# Nanobody swaps against a ubiquitin-hydrolase zinc-finger protein

The surface this nanobody covered combined an acidic loop, a strand with neighbouring phenylalanines and a tryptophan-bearing helix near the C-terminus. It belongs to a ubiquitin-hydrolase Zn-finger-containing protein from Micrococcaceae. All structures and binding outcomes here were computed, not measured.

Target sequence: MENRSNNRPIPGISLSSVPSGTGCLECLSGAEPGWWVHLRRCAQCGHIGCCDSSPSQHASAHARTLGHPVITSYEPEEDWFYETNTKKFFRGPRLPDPQSRPLEQPVPAPAEKVPTDWRERIHR

Starting nanobody: DVQLQASGGGSVQAGGSLRLSCVASQNVSDFETVGWYRQVPGSQRERVALIPGDFTNPAGSVEGRFTISRDNAKNSIYLQMNNLKPEDSAVYYCRAVDYLVYWGQGTQVTVSS

Backbone model:
Amino acid sequence: MENRSNNRPIPGISLSSVPSGTGCLECLSGAEPGWWVHLRRCAQCGHIGCCDSSPSQHASAHARTLGHPVITSYEPEEDWFYETNTKKFFRGPRLPDPQSRPLEQPVPAPAEKVPTDWRERIHR
Amino acid sequence: DVQLQASGGGSVQAGGSLRLSCVASQNVSDFETVGWYRQVPGSQRERVALIPGDFTNPAGSVEGRFTISRDNAKNSIYLQMNNLKPEDSAVYYCRAVDYLVYWGQGTQVTVSS
């Protein structure tokens, strides 16, 4: 009844992990082309990276390189978790705030880096 | 461009049922996530149920009473609402996500005690 997230360890998820920031860490640190569509949050360490539709796909690269296969959406009003190895969505615990990127952040972002033909440059 | 048309709202007595429908202008299987949200005036919009991929994920407050589904052949997303309560009264919005987020225009549900 109480909950499965009541201080018990959950594989691939840390209840104390805080987000690394408001945008894709690698894009903001100088990786090119430097823009993203949607953001994902690593459930283990809080890394914020760009989704697989984004040119650079940093969230998936992080999951693979660090062995952190569980991500959650960092988009407003979404609460799904995703295990990247099994490709399964699931309901996970609440992680530390903030729950998403700022509401006012545009999609794609950051606006000054987004080319006018960005829809032709995203991955399916 | 993507358009979502929500319908099926109305007035019903507590304990009753309603089925909401949302018809998309393109193939619903192409969306990363589809779902239903609701909002009462003066409150933040809240998740009612999502389908990311093929995983149905109702909010805890409606689990067991509401069922979300999609019908790819009819390009539609449904919310079956059973055992309705006055606190379920709200405007219900369908939502779909591909690279962008699309919202339906909303459909009012009013539950009387």

Numbering runs sequentially along each chain, with no antibody scheme. At the start, binder R45, R47 and R95 formed salt bridges with target E77, D79 and E78, respectively, and binder E32 paired with target R40. CDR2 lay across target W80 and F89 to R91, while CDR3 reached target W118. Each variant was built on the incumbent, the best design at that point, and compared with it.

## CDR2 and the aromatic patch

Under P52→V, the predicted affinity moved sharply upward. The CDR2 proline had rested against target W80 and F89, and valine kept the same partners, so the contacts alone did not explain the gain. A small branched side chain may have fitted these rings better, or losing proline may have relaxed the backbone. This variant became the incumbent.

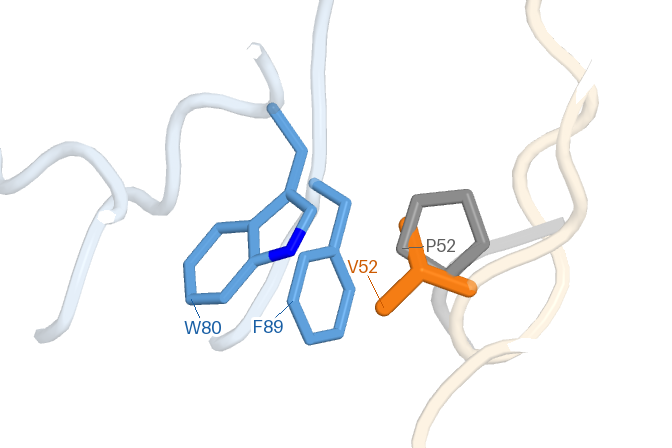
P52→V beside target W80 and F89, with the old side chain gray, the new one orange and target residues blue. Dashes in these pictures mark polar contacts in a single prediction; the text goes by what most predictions agree on, which may be fewer bonds.

The modelled interaction between the target and the V52→I + G53→A + F55→H variant suffered badly. In CDR2, V52 had sat against target W80 and F89, G53 had grazed F89, and F55 had covered F89, F90 and R91. The variant could not be placed reliably on the target. Crowding or a more polar ring were possible causes, but no swap could be singled out.

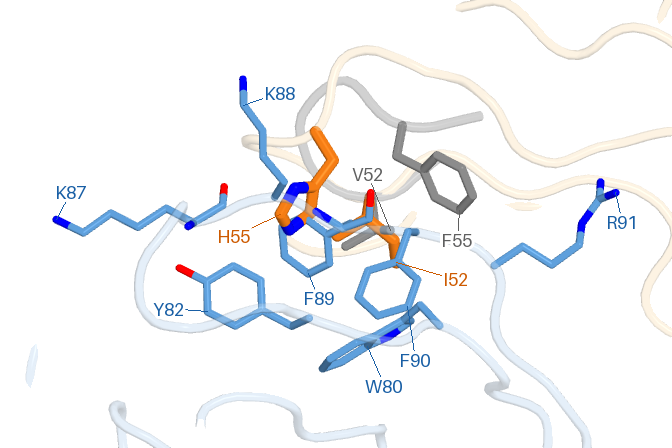
F55→H and V52→I near target W80, F89, F90 and R91, with the variant laid onto the earlier pose.

With F55→I + D98→K + L100→I, computed affinity worsened greatly. I55 reached only target F89, giving up F90 and R91. In CDR3, K98 lost the aspartate's faint contact with target H38, and I100 brushed target H38 and V107 instead of V107, W118 and R119. Binder Y99 gained a hydrogen bond to target R124 but left W118, and the salt bridges from binder E32 and R45 disappeared. The damage was too dispersed to assign to one swap.

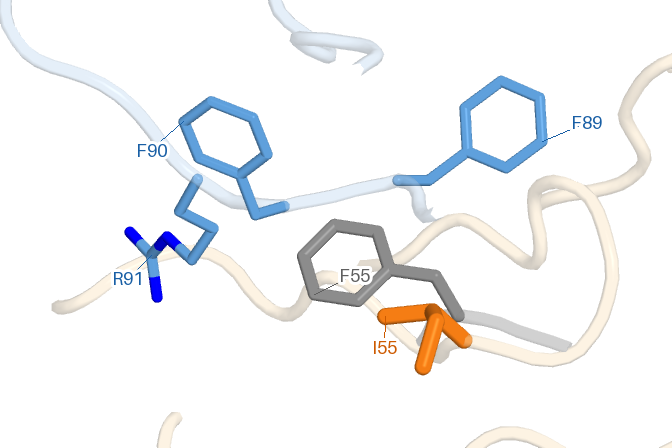
F55→I beside target F89, F90 and R91.

## The acidic loop and its flanks

R95→Y was predicted to leave the binder far less able to bind. This CDR3 arginine had lain against target E78 and formed a salt bridge with it, whereas the tyrosine variant had no dependable placement. A neutral ring cannot replace that charge pairing, which suggested that R95 was an anchor.

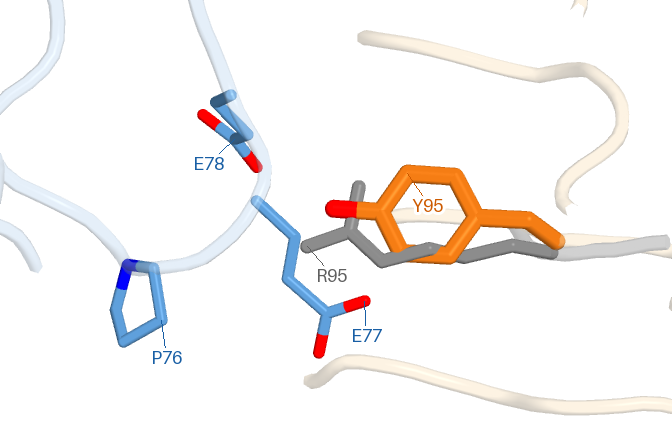
R95→Y near target P76, E77 and E78, with the variant laid onto the earlier pose.

The computed binding outcome for E32→D + F55→R + L100→Y was a large loss. No trustworthy complex emerged, so only the old contacts offered clues. The shorter acid in CDR1 may have fallen short of target R40, and R55 would have replaced a ring with a positive charge near target R91. L100 had only skimmed target V107, W118 and R119, and the effect of tyrosine there remained unknown.

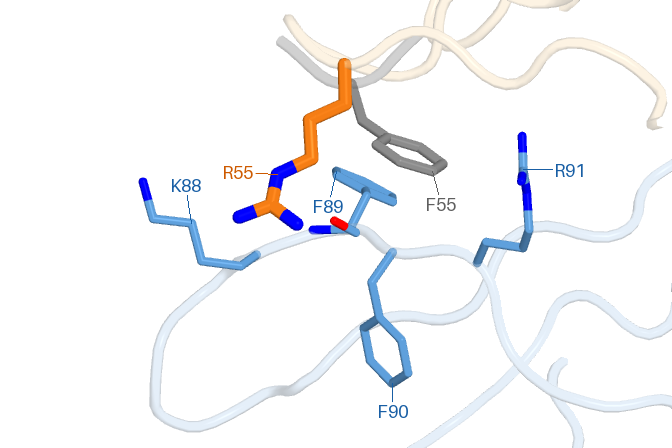
F55→R near target F89, F90 and R91, with the variant laid onto the earlier pose.

L50→F + F55→R + R95→D was a probable severe impairment of binding, again with an uncertain placement. The swaps enlarged a CDR2 residue that had just reached target D79, removed the ring from target F89 and F90, and offered an acid to target E78. That charge reversal was a plausible culprit, though it was not tested alone.

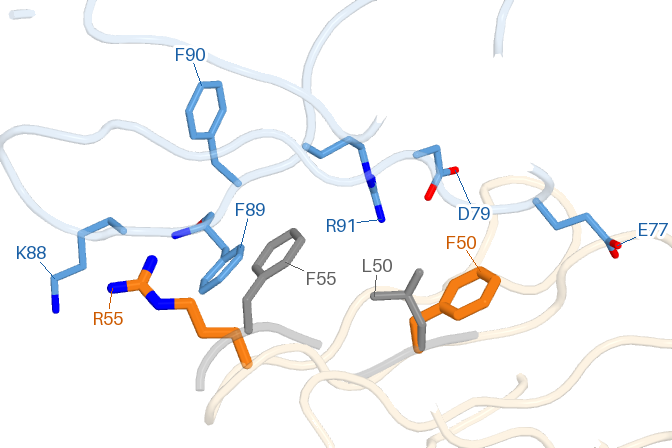
F55→R and L50→F near target D79, F89, F90 and R91, with the variant laid onto the earlier pose.

## Target R91 and the W118 helix

Under N57→D, predicted affinity rose. The CDR2 asparagine had hydrogen-bonded to target R91, while the similarly sized aspartate nestled against it and formed a salt bridge. That attraction apparently outweighed the nearby negative charge of target D79. D57 joined V52 in the incumbent.

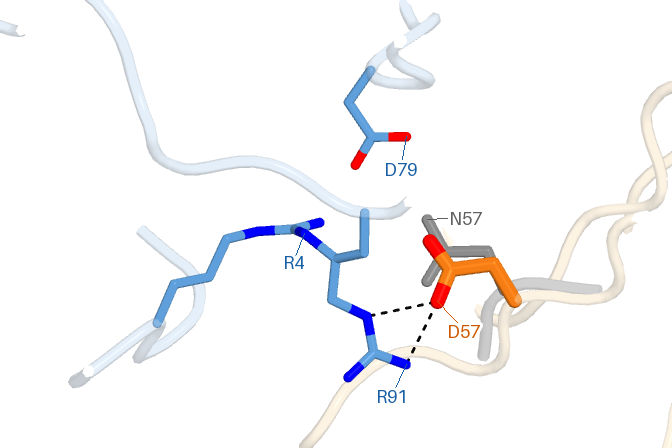
N57→D with target R4, D79 and R91.

The modelled interaction between the target and the L100→F variant was essentially unaffected. Leucine had lightly touched target V107 and R119, whereas phenylalanine lay against W118 and R119. Binder Y99 lost its contact with target S53, perhaps offsetting the added packing. The incumbent stayed.

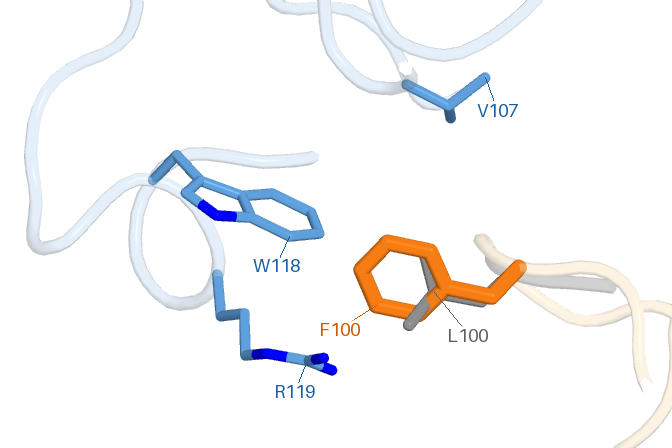
L100→F with target V107, W118 and R119.

With A59→Y, computed affinity worsened markedly. The CDR2 alanine had made no lasting target contact. Tyrosine leaned on target R91, but that arginine lost its salt bridge with binder D57 and its hydrogen bond to the P58 backbone, and it now lay near the like charge of binder R47. The ring seemed to have disrupted better interactions than it supplied.

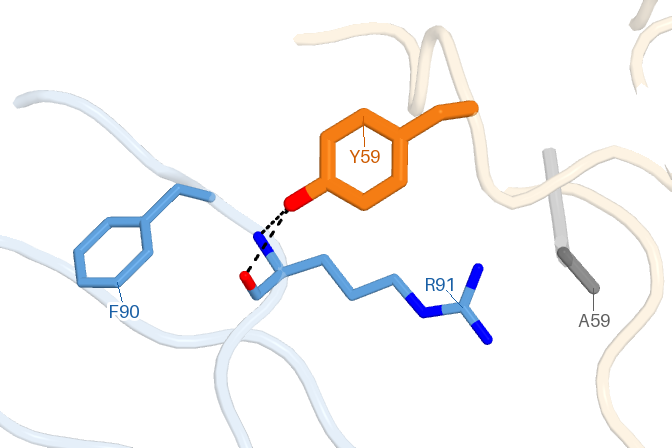
A59→Y near target F90 and R91, with the old binder laid onto the new pose.

## Target H38, E78 and the F89–R91 edge

F55→Y + V97→R + L100→F was predicted to leave the binder better able to bind. Y55 kept the ring against target F89 and F90 and added a hydrogen bond to the R91 backbone. In CDR3, V97 had scarcely reached target H38 and E78. Arginine lay against both, hydrogen-bonding to H38 and forming a salt bridge with E78, despite the nearby positive charge of target R40. F100 met target W118, while binder Y99 again left S53.

Since L100→F alone had made little difference, the gain probably involved the other swaps, whose shares were unresolved. All three entered the incumbent.

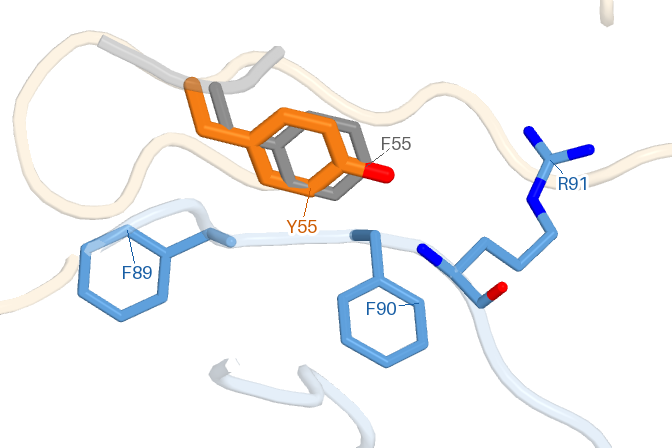
F55→Y beside target F89, F90 and R91.

The computed binding outcome for R97→T was a loss. Threonine only grazed target E78, giving up the salt bridge and the contacts with H38, and binder E63 also lost its pairing with target R91. New packing by binder L50 on target W80 and by F100 on target R119 did not compensate. Position 97 appeared to need reach, charge or both.

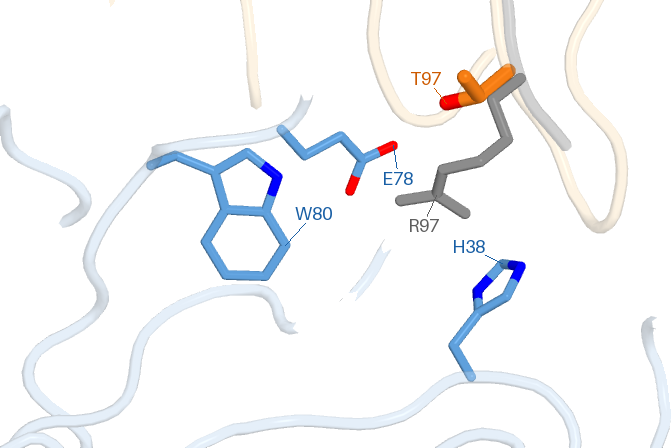
R97→T with target H38, E78 and W80.

Y55→W was a probable wash for binding. Tryptophan covered target F89, F90 and R91 but lacked tyrosine's hydrogen bond to the R91 backbone. Its broader ring may have made up the difference, implying that this bond was dispensable. Y55 was retained.

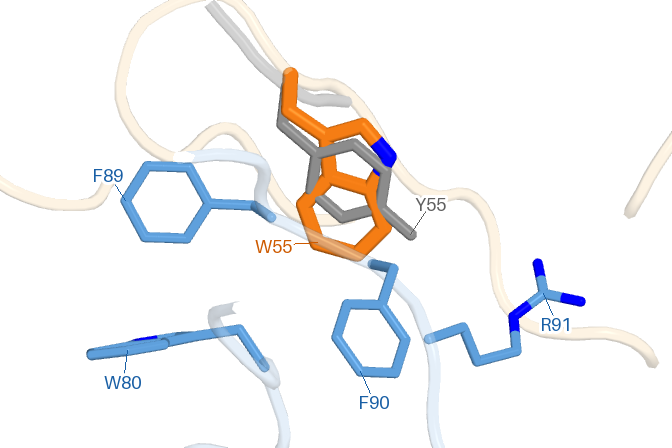
Y55→W with target W80, F89, F90 and R91.

Under D57→E, predicted affinity moved downward. Glutamate kept the salt bridge with target R91 and even escaped the like charge of D79, but the hydrogen bonds linking R91 to binder Y55 and P58 were lost. The extra methylene probably shifted the geometry around the arginine, so charge alone was not enough.

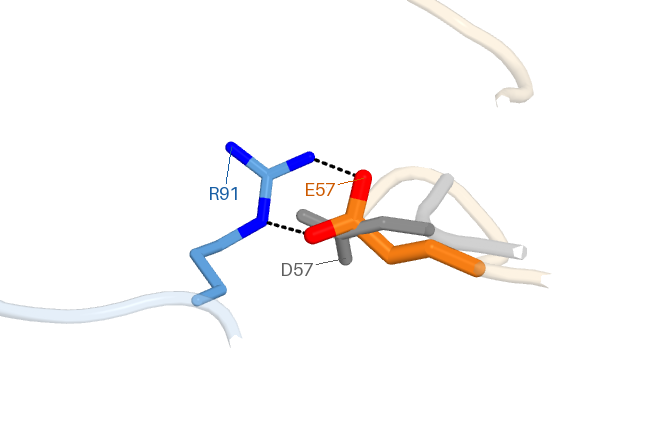
D57→E beside target R91.

The modelled interaction between the target and the Y55→S variant suffered. Serine kept contact with target F89 but lost F90 and the bond to the R91 backbone. Binder P58 and E63 also released R91. As with isoleucine earlier, a smaller side chain seemed unable to span this patch.

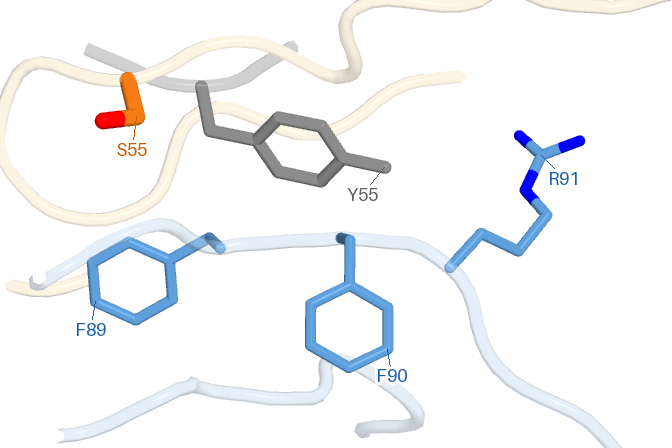
Y55→S beside target F89, F90 and R91.

With E32→V + P58→D + R95→K, computed affinity worsened greatly, and the binder's position became uncertain. V32 could not form the salt bridge to target R40. D58 replaced a rigid CDR2 proline whose backbone had bonded to target R91. K95 kept a positive charge but lacked the guanidinium of the arginine that had engaged target E78 and the P76 backbone. Any of these could have contributed.

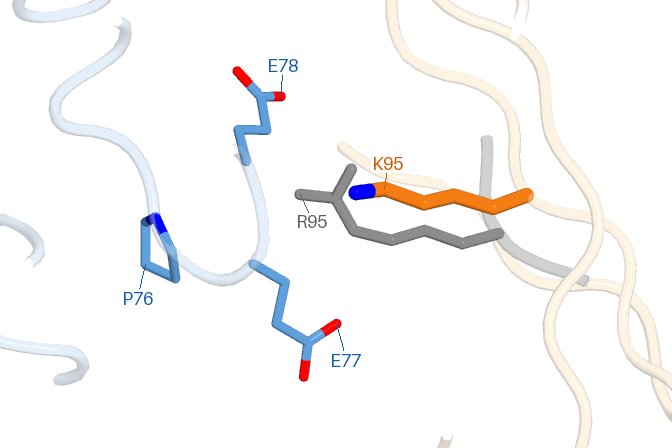
R95→K near target P76, E77 and E78.

R97→H was predicted to leave the binder much less able to bind. Histidine hydrogen-bonded to target H38 and E78 and lay against H38 and E75, but the E78 salt bridge vanished, as did binder R47's packing against target D79. Together with the threonine result, this suggested that a mostly neutral polar residue could not replace arginine. Why histidine cost more than threonine was unclear from the contacts.

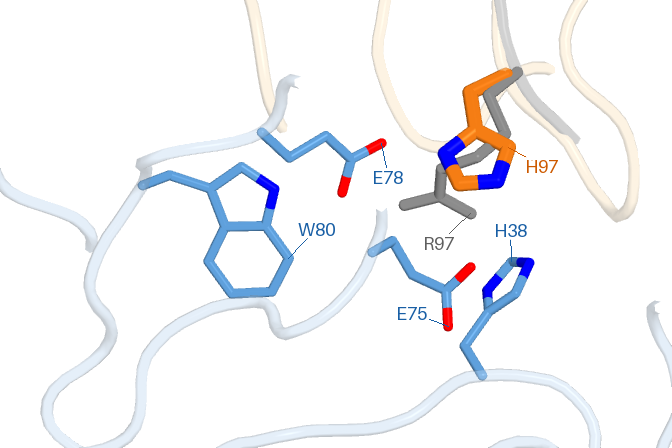
R97→H with target H38, E75, E78 and W80.

## The whole interface

The best design carried P52→V + F55→Y + N57→D + V97→R + L100→F. Its predicted binding was far better than the starting nanobody's, and its interface was modelled with confidence.

Final nanobody: DVQLQASGGGSVQAGGSLRLSCVASQNVSDFETVGWYRQVPGSQRERVALIVGDYTDPAGSVEGRFTISRDNAKNSIYLQMNNLKPEDSAVYYCRARDYFVYWGQGTQVTVSS

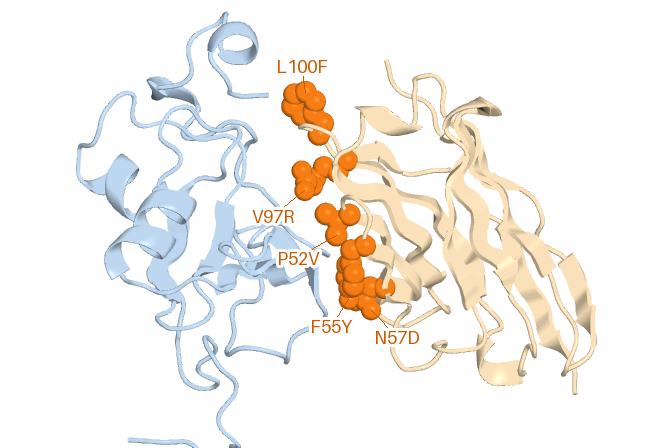
The final complex, with the target pale blue, the binder pale orange and side chains that differ from the start shown as orange spheres.

The predictions favored positive charge facing the target's acidic loop, particularly arginines at binder positions 95 and 97 around E78. Framework R45 and R47 paired with target E77 and D79, and binder E32 with target R40, though none was tested alone.

Against target W80, F89 and F90, the models favored valine at binder position 52 and a large aromatic at 55, with tyrosine and tryptophan about equal. Target R91 was best served by the short acid D57, alongside the binder's P58 backbone and E63. Binder Y99 lay against target W118, and neighbouring position 100 accepted leucine or phenylalanine.

The changes to avoid, on these predictions, were neutralizing binder position 95 or 97, shrinking 55, lengthening the acid at 57 and placing a bulky ring at 59.